# Nanobody variants against small ribosomal subunit protein bS6

The target was small ribosomal subunit protein bS6 from the Microgenomates group.

Target sequence: MKLVKNSSQRDYEVTYLLTGDLLDAEVAKIRKEITDLVTKLKGKVVEEQDWERKLLAYKIRHLGKAHQEAIFTHLIVQLAPEKVRKLNKELDLHRQIMRHLIVQKEAGEAVEKKESETKKNIKKEESKK

Starting nanobody, numbered sequentially along the chain: QVQLVESGGGSVQAGGSLRLSCAASGRTDSINTMAWFRQAPGKERENVAVIWLGLGVIYYAESVKGRFTISRDNAKNTVYLQMNSLKPEDTAVYYCAASQSTTPRGYLISAYDYWGQGTQVTVSS

The predicted pose of the binder on its target:
Amino acid sequence: MKLVKNSSQRDYEVTYLLTGDLLDAEVAKIRKEITDLVTKLKGKVVEEQDWERKLLAYKIRHLGKAHQEAIFTHLIVQLAPEKVRKLNKELDLHRQIMRHLIVQKEAGEAVEKKESETKKNIKKEESKK
Amino acid sequence: QVQLVESGGGSVQAGGSLRLSCAASGRTDSINTMAWFRQAPGKERENVAVIWLGLGVIYYAESVKGRFTISRDNAKNTVYLQMNSLKPEDTAVYYCAASQSTTPRGYLISAYDYWGQGTQVTVSS
Repeated sequence: MKLVKNSSQRDYEVTYLLTGDLLDAEVAKIRKEITDLVTKLKGKVVEEQDWERKLLAYKIRHLGKAHQEAIFTHLIVQLAPEKVRKLNKELDLHRQIMRHLIVQKEAGEAVEKKESETKKNIKKEESKK
Repeated sequence: QVQLVESGGGSVQAGGSLRLSCAASGRTDSINTMAWFRQAPGKERENVAVIWLGLGVIYYAESVKGRFTISRDNAKNTVYLQMNSLKPEDTAVYYCAASQSTTPRGYLISAYDYWGQGTQVTVSS
């Protein structure tokens, strides 16, 4: 039985930084852990960017070790606002997450679609030359 | 709506220093990422530095690493670019940019919703 759709669900942008010394398989495992957690919280992963390893300008100290590299991860999720606190707590407690930020995304799917369509149309016109 | 105003540009000899400022006004509480870009004549606009304000992390393009420093003053909603050991190839119009997104791809022009009008930096040999 599905519950009545809760109109209070919102889109959130979730960015978290993993310690840069992780192997690709470890990164994949953690990313799956986080997306599974979103599902467990009755949410939906709307979009997930590929992760990127970056050299930071300054070291981040995490669990007694200084890290100059971080793995940046990013996803957009739909969650009830009440569940965001649980997600935030789990990210805070994760041993390999050095930093994270959850930002409520306004209903910006139309803006993202418009931007993509504009860029697509520009490319299409240029190739028709 | 956010407005960005750059200042501090000018002319210096190679080896010199300049400090650029970018003052943000308007709905600045919605800004999560700020950056400096530059555009030299005949070239594409390129990223110089990114600051993810909420995450508290910074990225520099390889060509300026060790010479340029991005920083901020939260009380004034201002970010700065301290440019040391300037070279003639640093000559460009420098633009401040801001975004509501926390995308890791803050080095891309498409990540930014708001732009200043730019400030000219000229480095003579």

All structures and binding outcomes here were computed, and none was measured.

## 1. L55R/S101A

L55R/S101A was predicted to bind far worse than the starting design. Binder L55, in CDR2, had packed against target T15, L17, R99, H100 and L101, while S101, in CDR3, had hydrogen-bonded to target E13. The variant could not be placed reliably. Arginine may have suited that partly hydrophobic patch poorly, and alanine had no hydroxyl for E13, but the two effects were not separated.

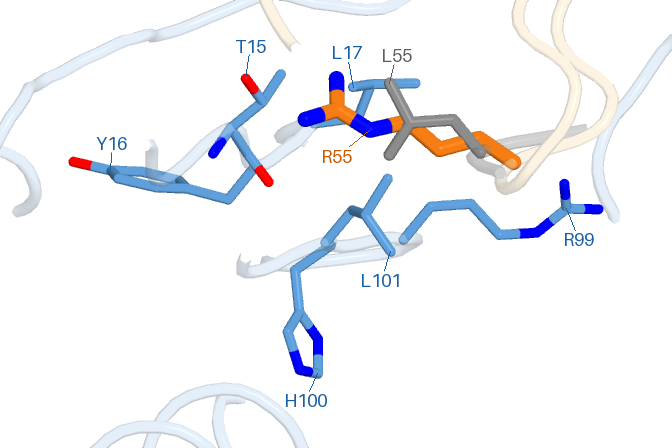
L55R laid onto the earlier pose near target T15, L17 and R99–L101, with the old side chain gray, the new one orange and target residues blue. Throughout, dashed lines are the polar contacts of just the one model drawn; the text counts only contacts that most of the models share.

## 2. I58L

I58L was predicted to stabilize the complex and became the incumbent. The CDR2 isoleucine had made a backbone hydrogen bond with target A57 and packed on target A57 and Y58. Leucine still packed on A57, but the pose shifted: its backbone now paired with target L55, and binder G56 took over the bond to A57.

Binder L55 also reached target F72 and binder V57 reached target K54, though a few contacts elsewhere were lost. Moving the side chain's branch away from the backbone may have allowed this new pairing.

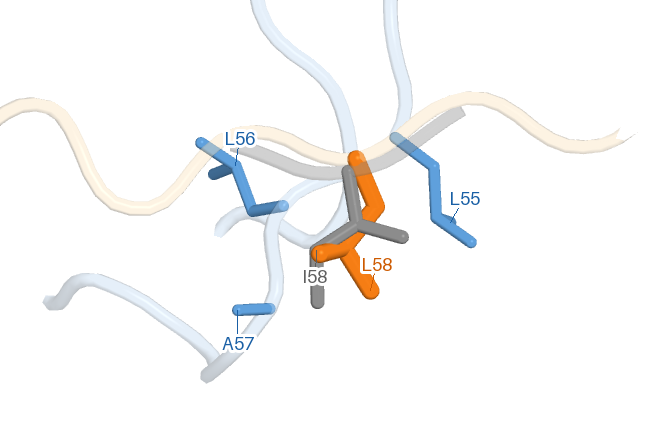
I58L beside target L55, L56 and A57, with the old binder laid onto the new pose.

## 3. L58I/T102V

Predicted binding was far worse with L58I/T102V. Back as isoleucine, binder position 58 lost its backbone bond to target L55. In CDR3, valine kept the backbone bond to target E13 but only packed on target T15, where threonine had made a hydrogen bond. Undoing the earlier gain probably contributed, and the missing hydroxyl may have added to the cost.

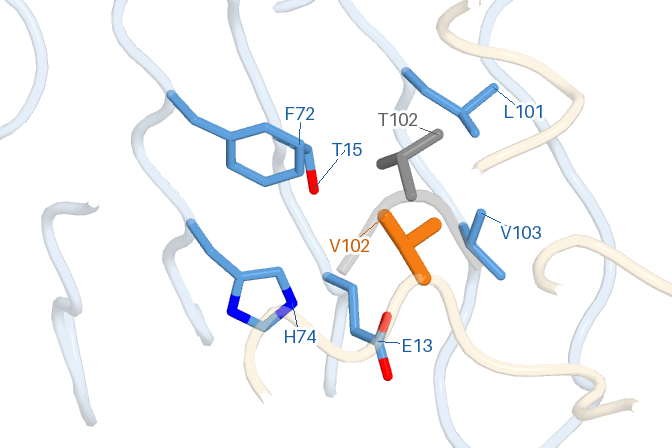
T102V among target E13, T15, F72, H74, L101 and V103.

## 4. S30R

S30R left predicted binding about the same, so the incumbent stayed. The CDR1 serine had no consistent contact with the target, and arginine only grazed target A107 and G108 in a shifted pose.

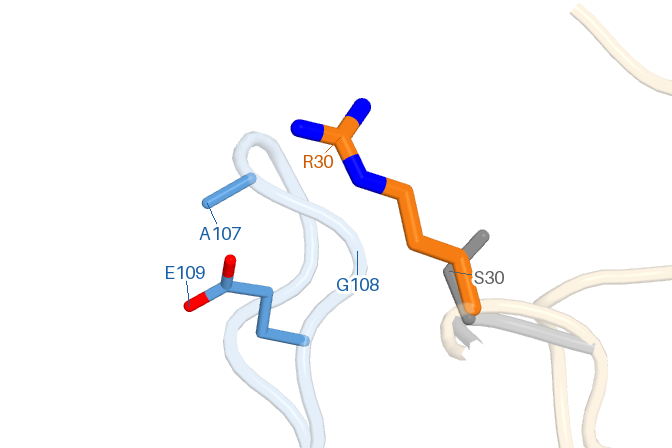
S30R near target A107, G108 and E109, with the old binder laid onto the new pose.

## 5. L55Y

L55Y was predicted to destabilize the complex severely. Binder L55 had packed on target T15, L17, F72 and H100, with a backbone bond to target R99. Tyrosine kept much of the packing and hydrogen-bonded to T15, but lost the R99 bond. The pose moved, and binder W52 came off target K54. The ring was probably too bulky to fit with the loop in its former place.

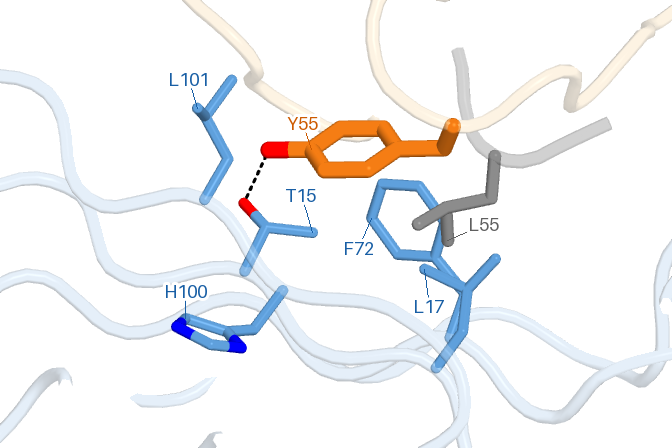
L55Y among target T15, L17, F72, H100 and L101.

## 6. G54W/V57E

The CDR2 pair G54W/V57E was predicted to bind far worse. Binder G54 had only brushed target R99, and V57 had packed on target L17, K54 and F72. In a different pose, tryptophan took over much of the patch that binder L55 had occupied. Glutamate formed a salt bridge with target K54 and a hydrogen bond to the target A57 backbone, but left L17 and F72. The new contacts apparently did not make up for the original hydrophobic fit.

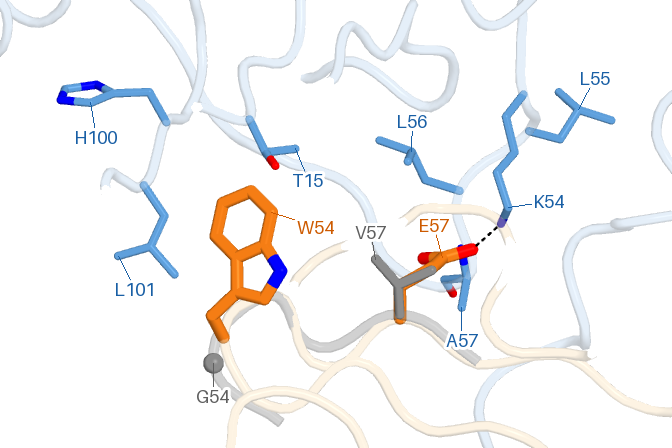
G54W/V57E near target T15, K54–A57, H100 and L101, with the old binder laid onto the new pose.

## 7. S30R/G54E

S30R/G54E was predicted to bind better and became the incumbent. Binder position 30 had no stable contact before or after, and E54 lay just within reach of target R99 and L101, where glycine had brushed R99. Since S30R alone had been neutral, the gain probably came from G54E or the combination. Attraction to R99 was plausible, but no salt bridge appeared, and the contacts did not explain the result.

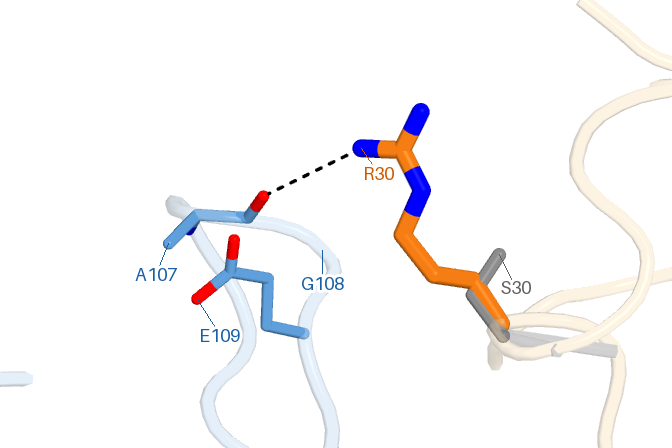
S30R near target A107, G108 and E109, with the old binder laid onto the new pose.

## 8. L58M

With L58M, the complex was predicted to be far less stable. Methionine still packed on target A57 but lost leucine's backbone bond to target L55. As the pose shifted, binder W52 and Y107 met target W51, while W52 and P104 lost contacts with target K54. Isoleucine had also lacked the L55 bond, suggesting that leucine's shape mattered beyond its hydrophobicity.

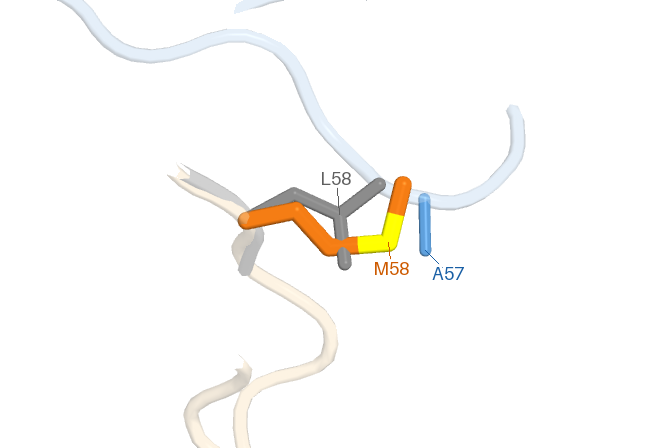
L58M beside target A57, with the old binder laid onto the new pose.

## 9. Y107I

The CDR3 swap Y107I was predicted to bind worse. Tyrosine had both packed on target E52 and hydrogen-bonded to it, whereas the shorter, nonpolar isoleucine made no lasting contact. Binder W52 and P104 again lost contacts with target K54, so the tyrosine may have helped hold the wider pose.

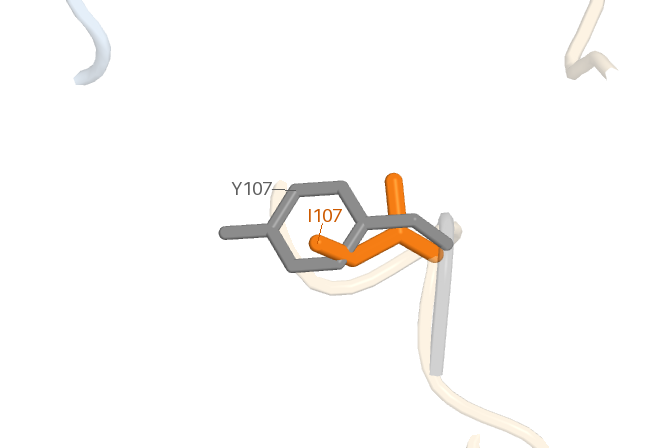
Y107I, with the old binder laid onto the new pose and no target residue close enough to draw.

## 10. R30L

R30L made no appreciable difference to predicted binding, and arginine was kept. It had made no steady contact, and leucine merely skimmed target A107, G108 and E109. This CDR1 position seemed too peripheral for the swap to matter.

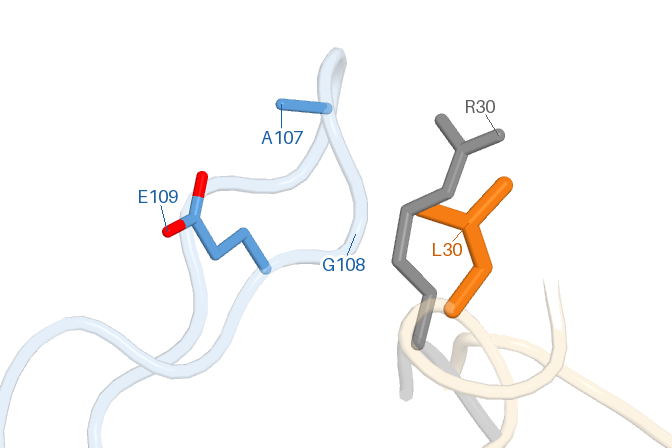
R30L near target A107, G108 and E109.

## 11. W52F/Y107S

W52F/Y107S was predicted to destabilize the complex. The CDR2 tryptophan had packed on target K54 and F72; the smaller phenylalanine kept F72 but traded K54 for target W51. Serine, like isoleucine before it, lost the tyrosine's contacts with target E52. The shifted pose also brought binder D29 near the like-charged target E109. Losing Y107 could have been enough, so the cost of W52F remained uncertain.

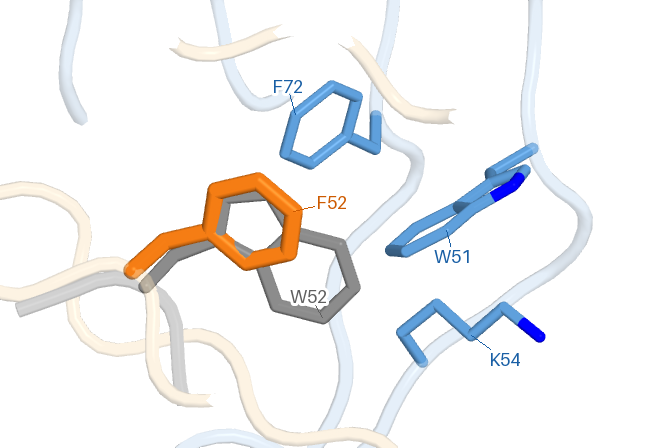
W52F beside target W51, K54 and F72.

## 12. G56F/P104V

G56F/P104V was predicted to bind better and replaced the incumbent. In CDR2, phenylalanine kept glycine's backbone bond with target A57 and added packing on target Y58 and R99, both good partners for an aromatic ring.

In CDR3, proline had packed on target Q49, F72 and H74, with a backbone bond to target K54. Valine exchanged H74 for target E52, kept the rest and added a backbone bond to Q49, possibly through the amide hydrogen that proline lacks. Both swaps added contacts, and neither was tested alone.

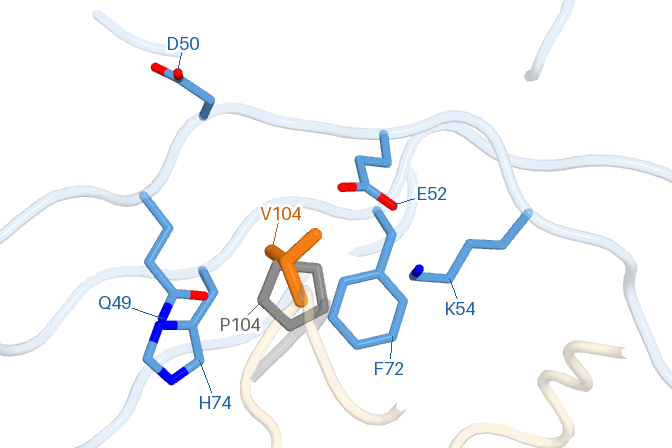
P104V among target Q49, D50, E52, K54, F72 and H74, with the old binder laid onto the new pose.

## 13. L108I/S110G

L108I/S110G was predicted to bind far worse. Neither CDR3 position had a steady target contact before or after, so direct contacts offered no explanation. The pose nevertheless shifted: binder L55 lost its packing on target L17 and its bond to target R99, and binder R30 lost a contact it had by then made with target E106. A change in loop shape or flexibility was one possible cause.

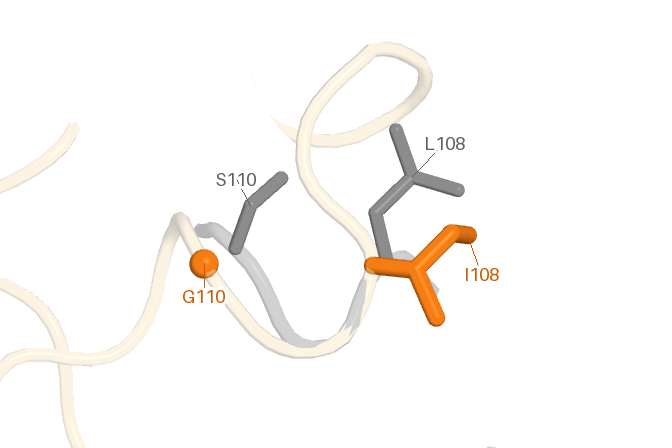
L108I/S110G, with the old binder laid onto the new pose and no target residue close enough to draw.

## 14. S101I/I109W

A large loss of stability was predicted for S101I/I109W, and the complex could not be modelled with confidence. Binder S101 had hydrogen-bonded to target E13, which an isoleucine side chain cannot do. Binder I109 had no regular target contact, but tryptophan could have disturbed CDR3. Both variants that removed the serine lost a reliable pose, though each carried a second swap.

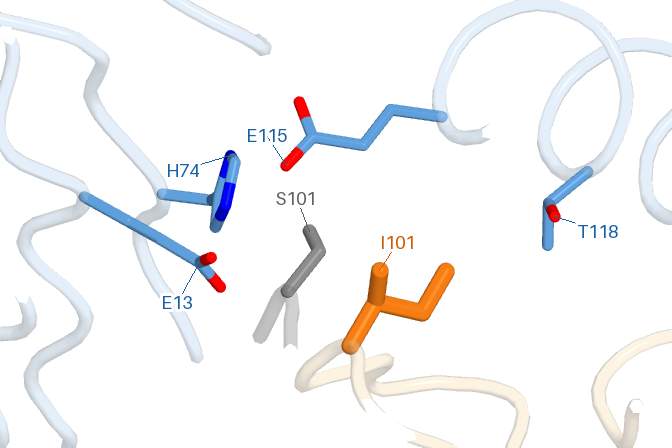
S101I near target E13, H74, E115 and T118.

## 15. L55Q

L55Q was predicted to bind far worse and gave no dependable pose. Binder L55 had packed on target T15, L17, F72, H100 and L101 and bonded to R99 through its backbone. Glutamine is close to leucine in size, so its polarity was the likelier problem. Together with L55Y, this suggested a need for a compact, nonpolar side chain.

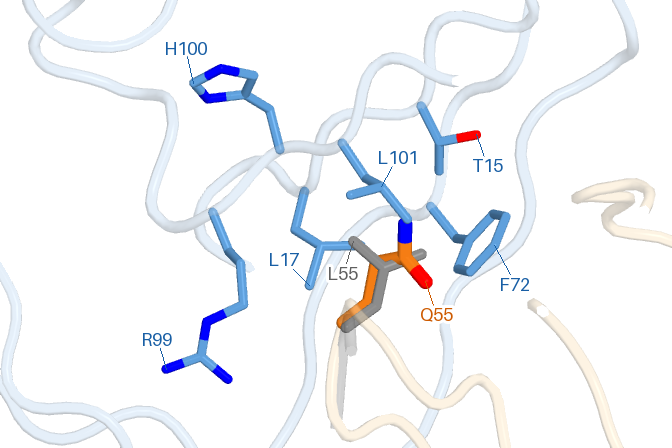
L55Q laid onto the earlier pose, among target T15, L17, F72 and R99–L101.

## 16. Q100K/Y112D

The CDR3 pair Q100K/Y112D was predicted to destabilize the complex greatly. Lysine, like glutamine, scarcely reached target V103. Binder Y112 had no steady contact, but aspartate placed a negative charge near target E106 and E109. Binder R30 lost its packing on E106, and binder W52 and L58 lost theirs on target K54 and L55, respectively. Repulsion was a plausible cause, although neither swap was isolated.

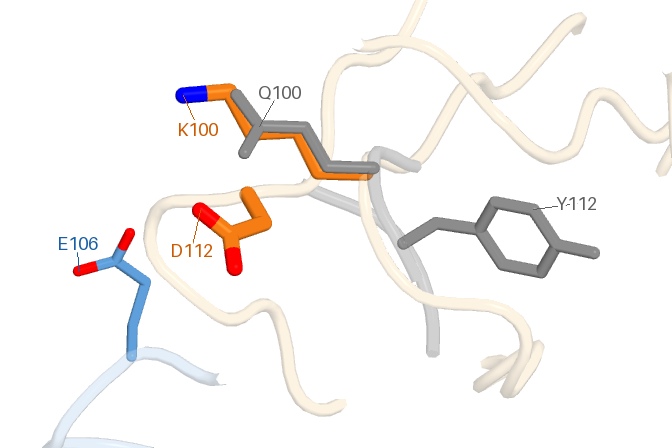
Q100K/Y112D near target E106, with the old binder laid onto the new pose.

## What the predictions favored

The best design was variant 12, carrying S30R/G54E/G56F/I58L/P104V. It was predicted to bind far better than the start, with a confidently modelled interface.

Final sequence: QVQLVESGGGSVQAGGSLRLSCAASGRTDRINTMAWFRQAPGKERENVAVIWLELFVLYYAESVKGRFTISRDNAKNTVYLQMNSLKPEDTAVYYCAASQSTTVRGYLISAYDYWGQGTQVTVSS

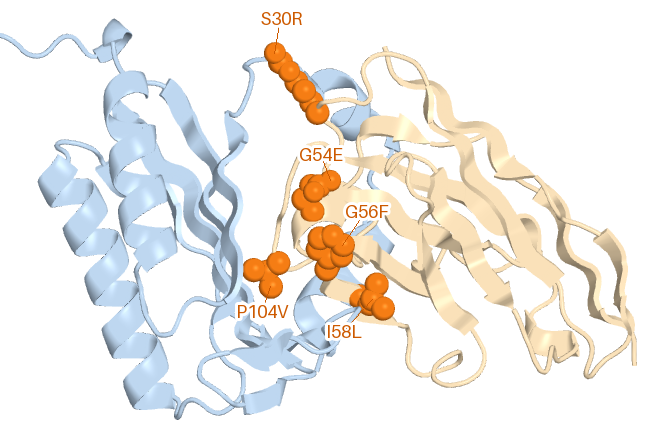
The final complex, with the target pale blue, the binder pale orange and side chains that differ from the start as orange spheres.

The predictions favored a closely fitted, hydrophobic CDR2. Binder L55 and V57 covered the patch around target L17 and F72, while leucine at binder 58 supported backbone pairing with target L55. Aromatic W52 lay on target K54 and F72, a hold on K54 that several weaker variants lost, and F56 lay on target Y58 and R99.

In CDR3, the favored design offered hydroxyl groups to polar partners: binder S101 and T102 to target E13 and T15, T103 to target Q49, and Y107 to target E52. Binder V104 combined packing with backbone bonds to target Q49 and K54. At the edge, binder R30 ended in a salt bridge with target E106, although single swaps there had changed little.

The predictions argued against polar or bulky residues at binder 55, isoleucine or methionine at 58, and loss of Y107. Paired swaps gave less certain warnings against removing the hydroxyls at binder 101 and 102, placing a charge at 57, adding negative charge near target E106 and E109, and altering CDR3 residues that made no direct contact.